# Side-chain edits to a minibinder against the toxin RelE

A tyrosine surrounded by acidic side chains marked the binding site on the target, the addiction module toxin RelE from Bacteroidota. The binder was a three-helix protein of 92 residues. All structures and binding outcomes were computed, and represent plausible estimates rather than measurements.

Target sequence: MESFTLKQIDEIEGKQKIYKLEIDDKCLFDDFEDEIEKRGQYSDELATIYAHIEDFANNKTLPQTKFRILNKGVKNDKIKEYEFKSKHLRIYGIKAPSGQIIIMGGYKKTQKKDINRLKNIKAIYIKTL

Starting binder: GLAEELIEELRRTFRRRMKKLGFEGRPEANAPLFLRRVRERIERQEAEARARGEDPAEVPIDRRAVRAAALVALRRVVRQERRRQKRERRRQ

Modelled complex:
Amino acid sequence: MESFTLKQIDEIEGKQKIYKLEIDDKCLFDDFEDEIEKRGQYSDELATIYAHIEDFANNKTLPQTKFRILNKGVKNDKIKEYEFKSKHLRIYGIKAPSGQIIIMGGYKKTQKKDINRLKNIKAIYIKTL
Amino acid sequence: GLAEELIEELRRTFRRRMKKLGFEGRPEANAPLFLRRVRERIERQEAEARARGEDPAEVPIDRRAVRAAALVALRRVVRQERRRQKRERRRQ
Repeated sequence: MESFTLKQIDEIEGKQKIYKLEIDDKCLFDDFEDEIEKRGQYSDELATIYAHIEDFANNKTLPQTKFRILNKGVKNDKIKEYEFKSKHLRIYGIKAPSGQIIIMGGYKKTQKKDINRLKNIKAIYIKTL
Repeated sequence: GLAEELIEELRRTFRRRMKKLGFEGRPEANAPLFLRRVRERIERQEAEARARGEDPAEVPIDRRAVRAAALVALRRVVRQERRRQKRERRRQ
């Protein structure tokens, strides 16, 4: 029994609103940001990704080294899955009918597992729309 | 100098954003943490310039990087304040 809520990330100013996903009053993206803060490592990479999310919110084209569509060419899947990239970090989101939604963050080393998790969350979330 | 002007710009932005988000009275309580993060980012740029044998006063500040760091710091403050508000509503 999962409760899904979209919360706007109001700190991002742009032509598009960017949301984060809360699941049972918890937010995987917030938790990832807290983890990066506690580690005291990769803070500059996180800031760089935030700048790219802001560019994305302002409809600017991002190079493939910084942004990738994960389900490109997948037939009959109209919900785009994407990732923002830095050397060590990945931040994952989807384009749903409800908006542009940041789902979670993770590390490059675990991206296969994280992408599977993203797809599972997406599948459950989309059923609730 | 130019670094201090950027810091002051970001301090004003922080105050405005906190007020707009409904955190009355909280900008002053959280400003030291926010500004420390901003200064730390600038200091890293200066330290990197010195490590290259450059004079930090002659190397332009990467303002986009500093503003991005400020945004992350603002996000940290907002997450903390949202959790505080949620805890207070439950006690009522």

Initially, the binder's third helix lay against target Tyr50, its first helix met the target loop carrying Asp10, Glu11 and Glu13, and its second reached target Glu37 and Asp44. Each candidate was made from, and compared with, the best design so far, called the reference.

## L71Y, V72F and R75P

With L71Y, V72F and R75P, predicted affinity fell sharply. All three original residues had touched target Tyr50, and binder Arg75 had also formed salt bridges with target Glu11, Asp30 and Glu33. The candidate could not be placed reliably. Proline may have disrupted the third helix, although crowding by the new rings was also possible.

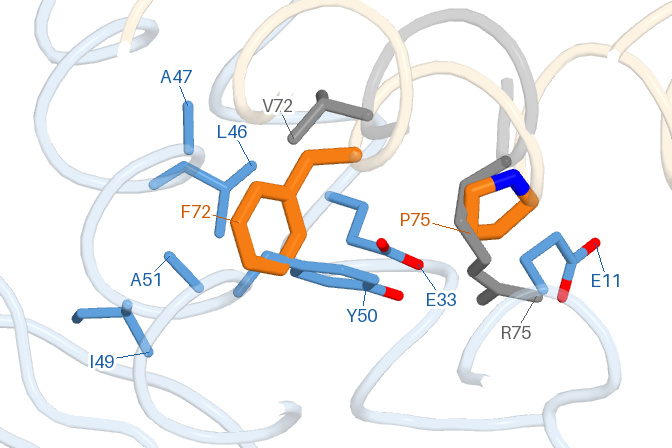
R75P and V72F overlaid on the reference pose near target Glu11, Glu33 and Tyr50, with old side chains gray, new ones orange and target residues blue. Only one of the repeated predictions is pictured each time, with dashes for its possible hydrogen bonds; the discussion ignores those that don't recur across predictions.

## R17K, R41Y, A69K and R83P

The computed consequence of R17K, R41Y, A69K and R83P was a large loss of binding. Binder Arg17 had hydrogen-bonded to the target loop's backbone, while binder Arg41 and Arg83 had paired with target Asp44 and Asp34, respectively. No dependable complex emerged to show which edit mattered.

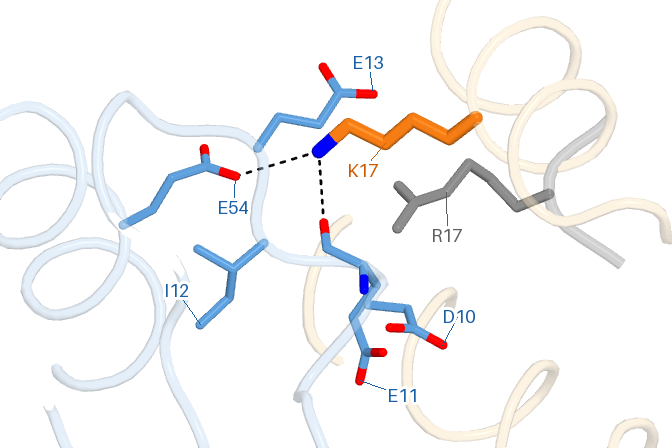
R17K beside target Asp10, Glu11 and Glu13.

## L21F

Overall, the L21F candidate was predicted to bind more strongly. In the first helix, leucine had touched only target Asp10, whereas phenylalanine also reached Glu11. The broader ring probably covered the loop better, and this candidate became the reference.

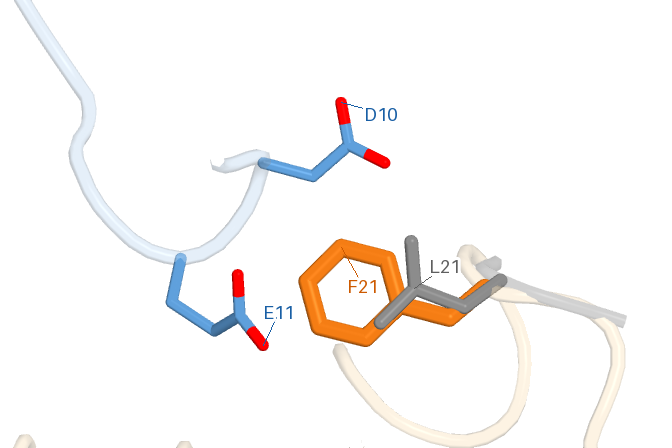
L21F beside target Asp10 and Glu11.

## K20E, A68G, V78T and Q80R

Combining K20E, A68G, V78T and Q80R gave a gain in predicted affinity. Binder Thr78 kept valine's contact with target Glu11 and added a hydrogen bond, a plausible benefit that was not tested alone. Binder Gly68 only grazed target Ala47, binder Glu20 brought a like charge near target Glu13, and binder Arg80 made no lasting contact. All four edits were carried forward.

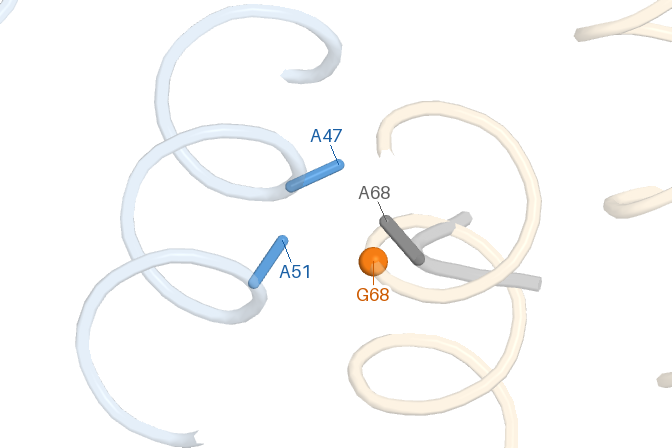
A68G beside target Ala47 and Ala51.

## F21I, R37F, R41N and A69S

Set against the reference, the F21I, R37F, R41N and A69S candidate was inferior in modelled binding. Binder Ile21 lost touch with the target loop, and the second-helix edits removed salt bridges to target Glu37 and Asp44. Binder Ser69, like alanine before it, only brushed target Ala47.

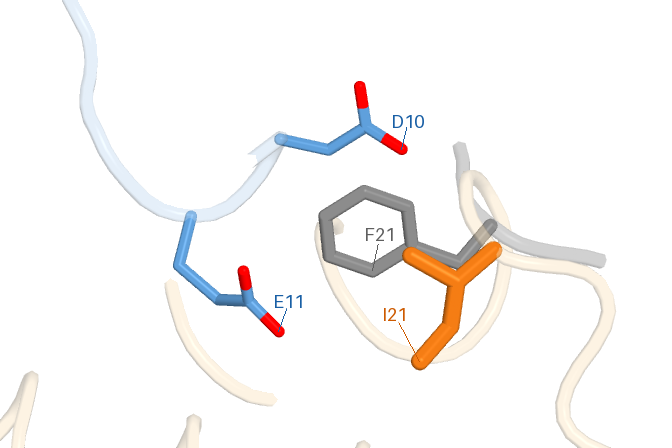
F21I near target Asp10 and Glu11.

## R16K, G68W, L71R and L74H

After R16K, G68W, L71R and L74H, expected affinity dropped steeply. The binder's Leu71 had rested on target Tyr50 and Glu54, and its Leu74 on target Glu11. No trustworthy pose remained, though tryptophan may have been too large for the space beside target Ala47 and Ala51.

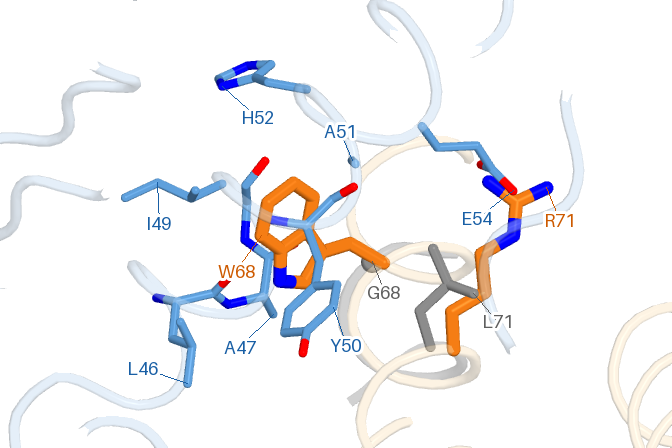
G68W and L71R overlaid on the reference pose near target Ala47, Tyr50, Ala51 and Glu54.

## F21L, R37K, R41L and R75H

The joint effect of F21L, R37K, R41L and R75H was a loss in predicted binding. Binder Leu21 no longer reached target Glu11, and binder Leu41 could not form a salt bridge with target Asp44, although binder Lys37 preserved its charge pairing. Binder His75 gave up arginine's salt bridges but hydrogen-bonded to target Lys20, Glu33 and Tyr50.

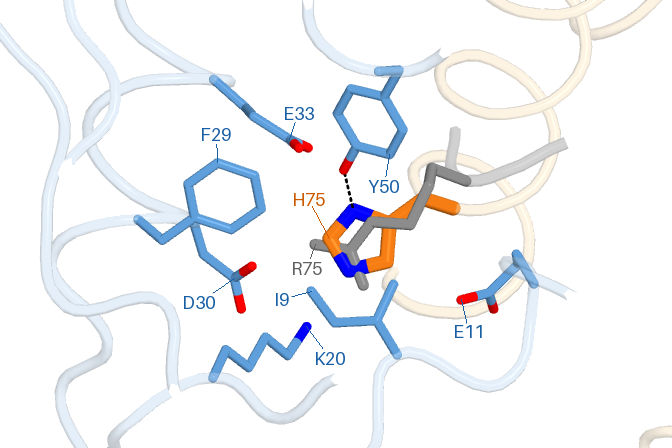
R75H among target Lys20, Phe29, Glu33 and Tyr50.

## R75W

The R75W candidate was predicted to bind far more weakly. Arginine had lain against target Ile9 and Tyr50 while pairing with nearby acids. Tryptophan yielded no credible complex, probably because its rigid, uncharged bulk did not suit this polar pocket.

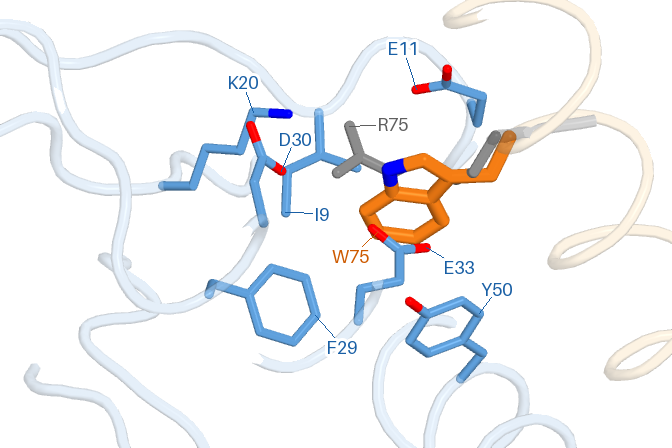
R75W among target Ile9, Glu11, Glu33 and Tyr50.

## R17N, F21N, R75Y and R82N

Evaluated together, R17N, F21N, R75Y and R82N showed a large loss in computed affinity. Every replaced residue had contacted target Glu11, so the hold on that loop presumably suffered. The new pose was too uncertain to interpret.

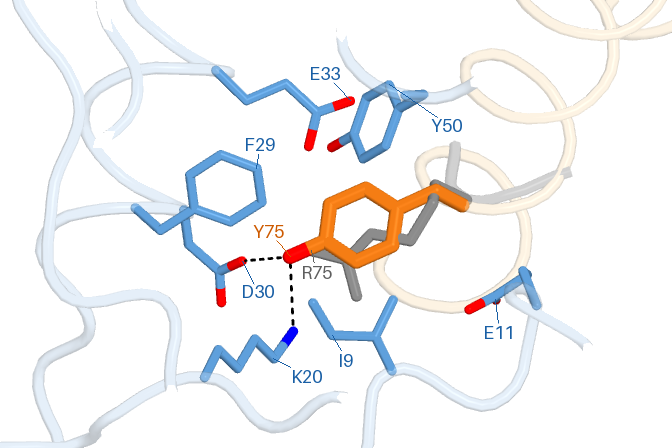
R75Y among target Glu11, Lys20, Glu33 and Tyr50.

## E4P

Compared with the reference, E4P was inferior in predicted binding. Neither residue at this first-helix position made steady contact with the target, yet binder Arg37 and Arg41 lost salt bridges. Proline may have disturbed the helix bundle, but local contacts offered no explanation.

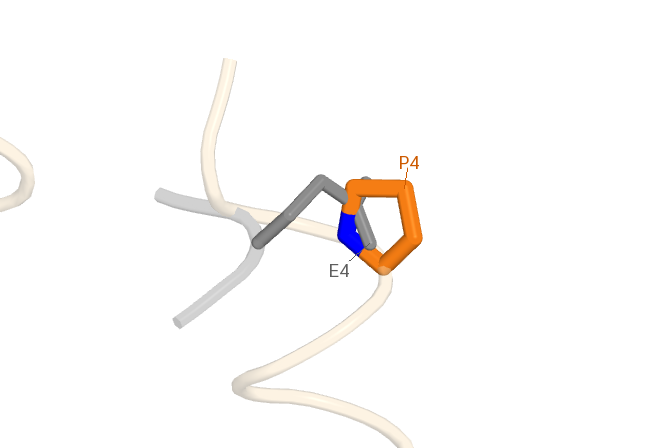
E4P, with no target residue close enough to draw.

## F23L, R37L and L74F

With F23L, R37L and L74F, modelled affinity fell greatly. Binder Leu37 forfeited the salt bridge to target Glu37, binder Phe74 still touched target Glu11, and binder position 23 stayed off the interface. Binder Arg17 also lost its contacts with target Glu11, suggesting an indirect disturbance of the first helix.

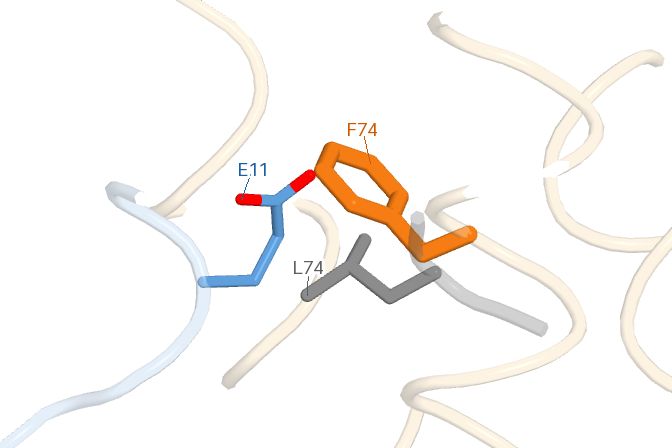
L74F beside target Glu11.

## G68A

The G68A reversion made no clear difference to predicted binding. Alanine restored packing against target Ala47, so either small residue appeared to fit, and glycine was unlikely to explain the earlier gain. The reference kept Gly68.

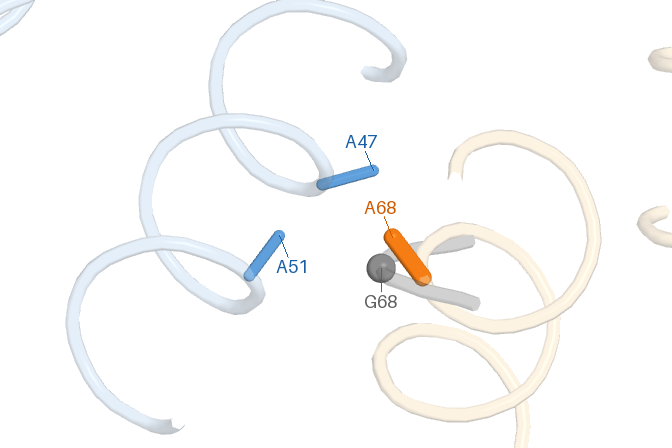
G68A beside target Ala47 and Ala51.

## R16Q, L74K, R75N and R76Y

In sum, R16Q, L74K, R75N and R76Y gave much weaker expected binding. The replaced arginines had contacted target acids including Glu13, Glu33 and Glu37. No reliable pose was found, but reduced positive charge and asparagine's short reach were plausible causes.

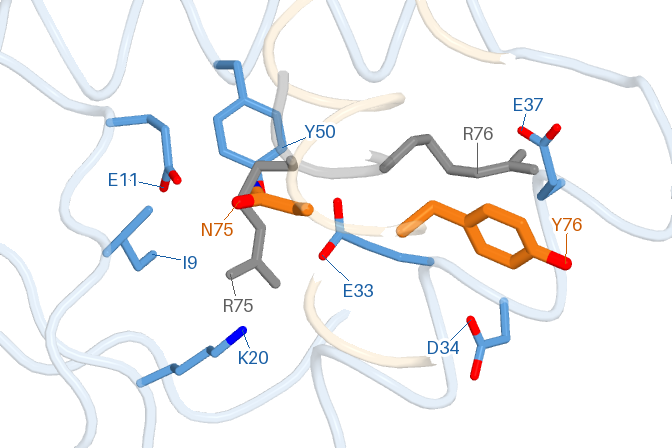
R75N and R76Y near target Glu11, Glu33, Glu37 and Tyr50.

## F21I, R64Q and R79Y

The F21I, R64Q and R79Y candidate registered a large loss in predicted affinity. Binder Ile21 left the target loop, and binder Gln64 lost the salt bridge to target Asp55. The pose shifted, placing binder Tyr79 on target Ala51, whereas arginine had paired with target Asp30, Glu33 and Asp34.

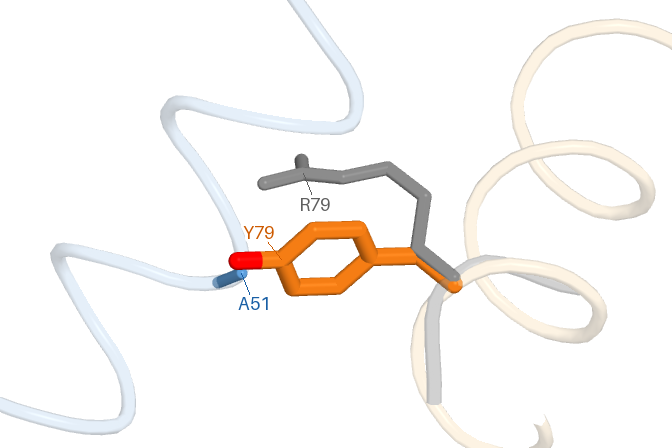
R79Y near target Ala51, with the old binder overlaid on the new pose.

## L2A, P27A and R75H

Set against the reference, the L2A, P27A and R75H candidate was superior in modelled binding. Binder His75 again hydrogen-bonded to target Lys20, Glu33 and Tyr50 and touched target Phe29. Replacing arginine may have relieved repulsion from that lysine, which would suggest that the earlier histidine candidate suffered from its other edits. Neither new alanine made steady target contact, but indirect contributions could not be excluded. All three edits were carried forward.

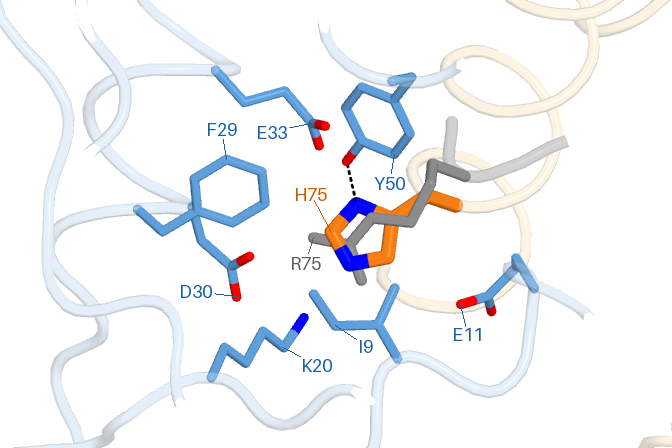
R75H among target Glu11, Lys20, Phe29, Glu33 and Tyr50.

## L71I, R76A and R82D

Following L71I, R76A and R82D, computed affinity declined. Binder Ile71 still touched target Tyr50, but binder Ala76 lost the salt bridge to target Asp34. Binder Asp82 paired with target Lys7 instead of Asp10 and Glu11, apparently too little compensation on such an acidic surface.

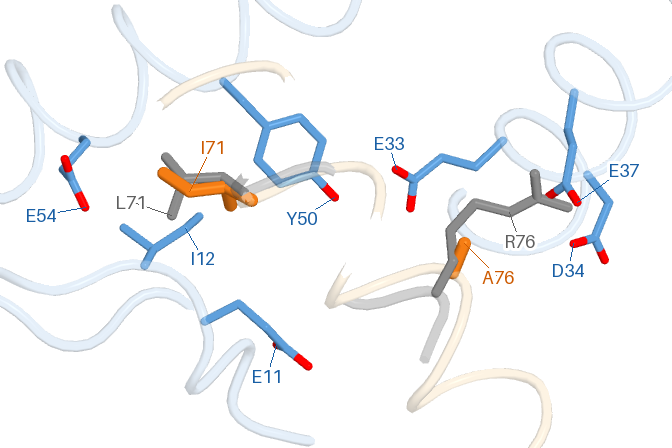
L71I and R76A near target Glu11, Asp34, Glu37 and Tyr50.

## V72M

V72M had no clear consequence for predicted binding. Methionine kept valine's packing against target Leu46, Ala47 and Tyr50 and reached Ser43, while binder Arg37 lost contact with that serine. These changes may have cancelled, and valine was retained.

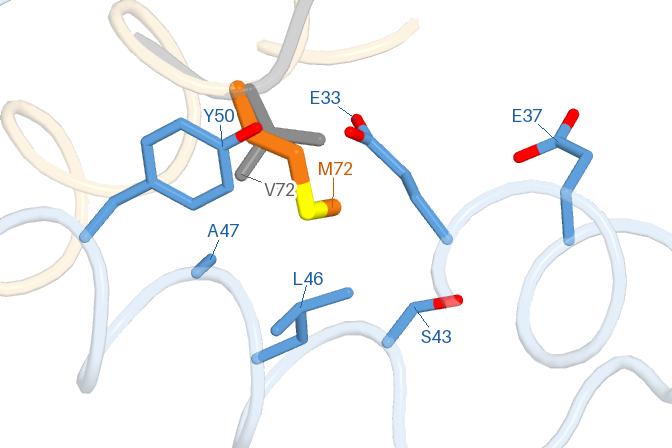
V72M beside target Ser43, Leu46, Ala47 and Tyr50.

## R79M

On balance, the R79M candidate was expected to bind about as well as the reference. Methionine still touched target Asp30 but formed no salt bridges. Binder Arg76 and Arg83 gained pairings with target Glu33 and Asp34, respectively, perhaps compensating. The edit was not kept.

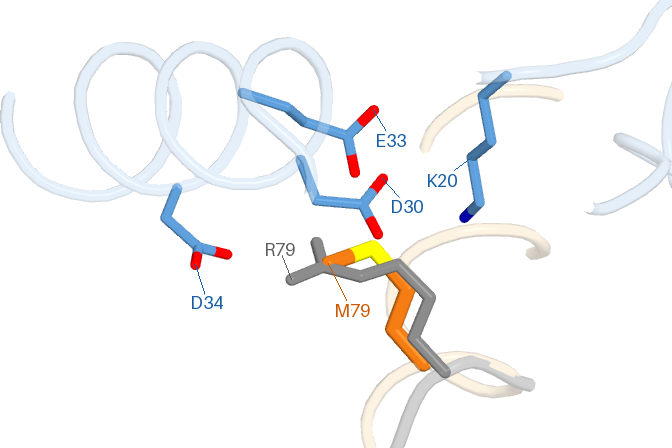
R79M near target Asp30, Glu33 and Asp34.

## The retained edits

The best design carried L2A, K20E, L21F, P27A, A68G, R75H, V78T and Q80R. It was predicted to bind far better than the starting binder, with a confidently modelled interface.

Final binder: GAAEELIEELRRTFRRRMKEFGFEGRAEANAPLFLRRVRERIERQEAEARARGEDPAEVPIDRRAVRGAALVALHRVTRRERRRQKRERRRQ

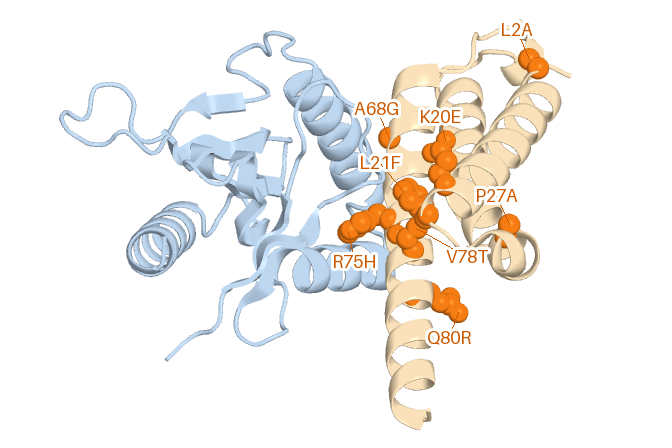
The final complex, with the target pale blue, the binder pale orange and side chains that differ from the start as orange spheres.

## What the predictions favored

The predictions favored a positively charged binder that packed closely around target Tyr50. Binder arginines at 17, 37, 41, 44, 64, 67, 76 and 82 met the surrounding acids, while the charge at 79 appeared dispensable. Binder position 75 suited a hydrogen-bonding side chain that fitted the pocket, with histidine in the best design and arginine also workable.

At the target loop, the preferred binder combined Arg17 for backbone hydrogen bonds, aromatic Phe21 for packing and Thr78 for a hydrogen bond to target Glu11. Near target Tyr50, it used glycine or alanine at position 68, leucine at 71, and valine or methionine at 72.

The predictions disfavored tryptophan at binder position 75 and proline at 4. On the weaker evidence of combined edits, they also argued against new prolines in the third helix, bulk at 68, smaller residues at 21, and removal of several interface arginines at once.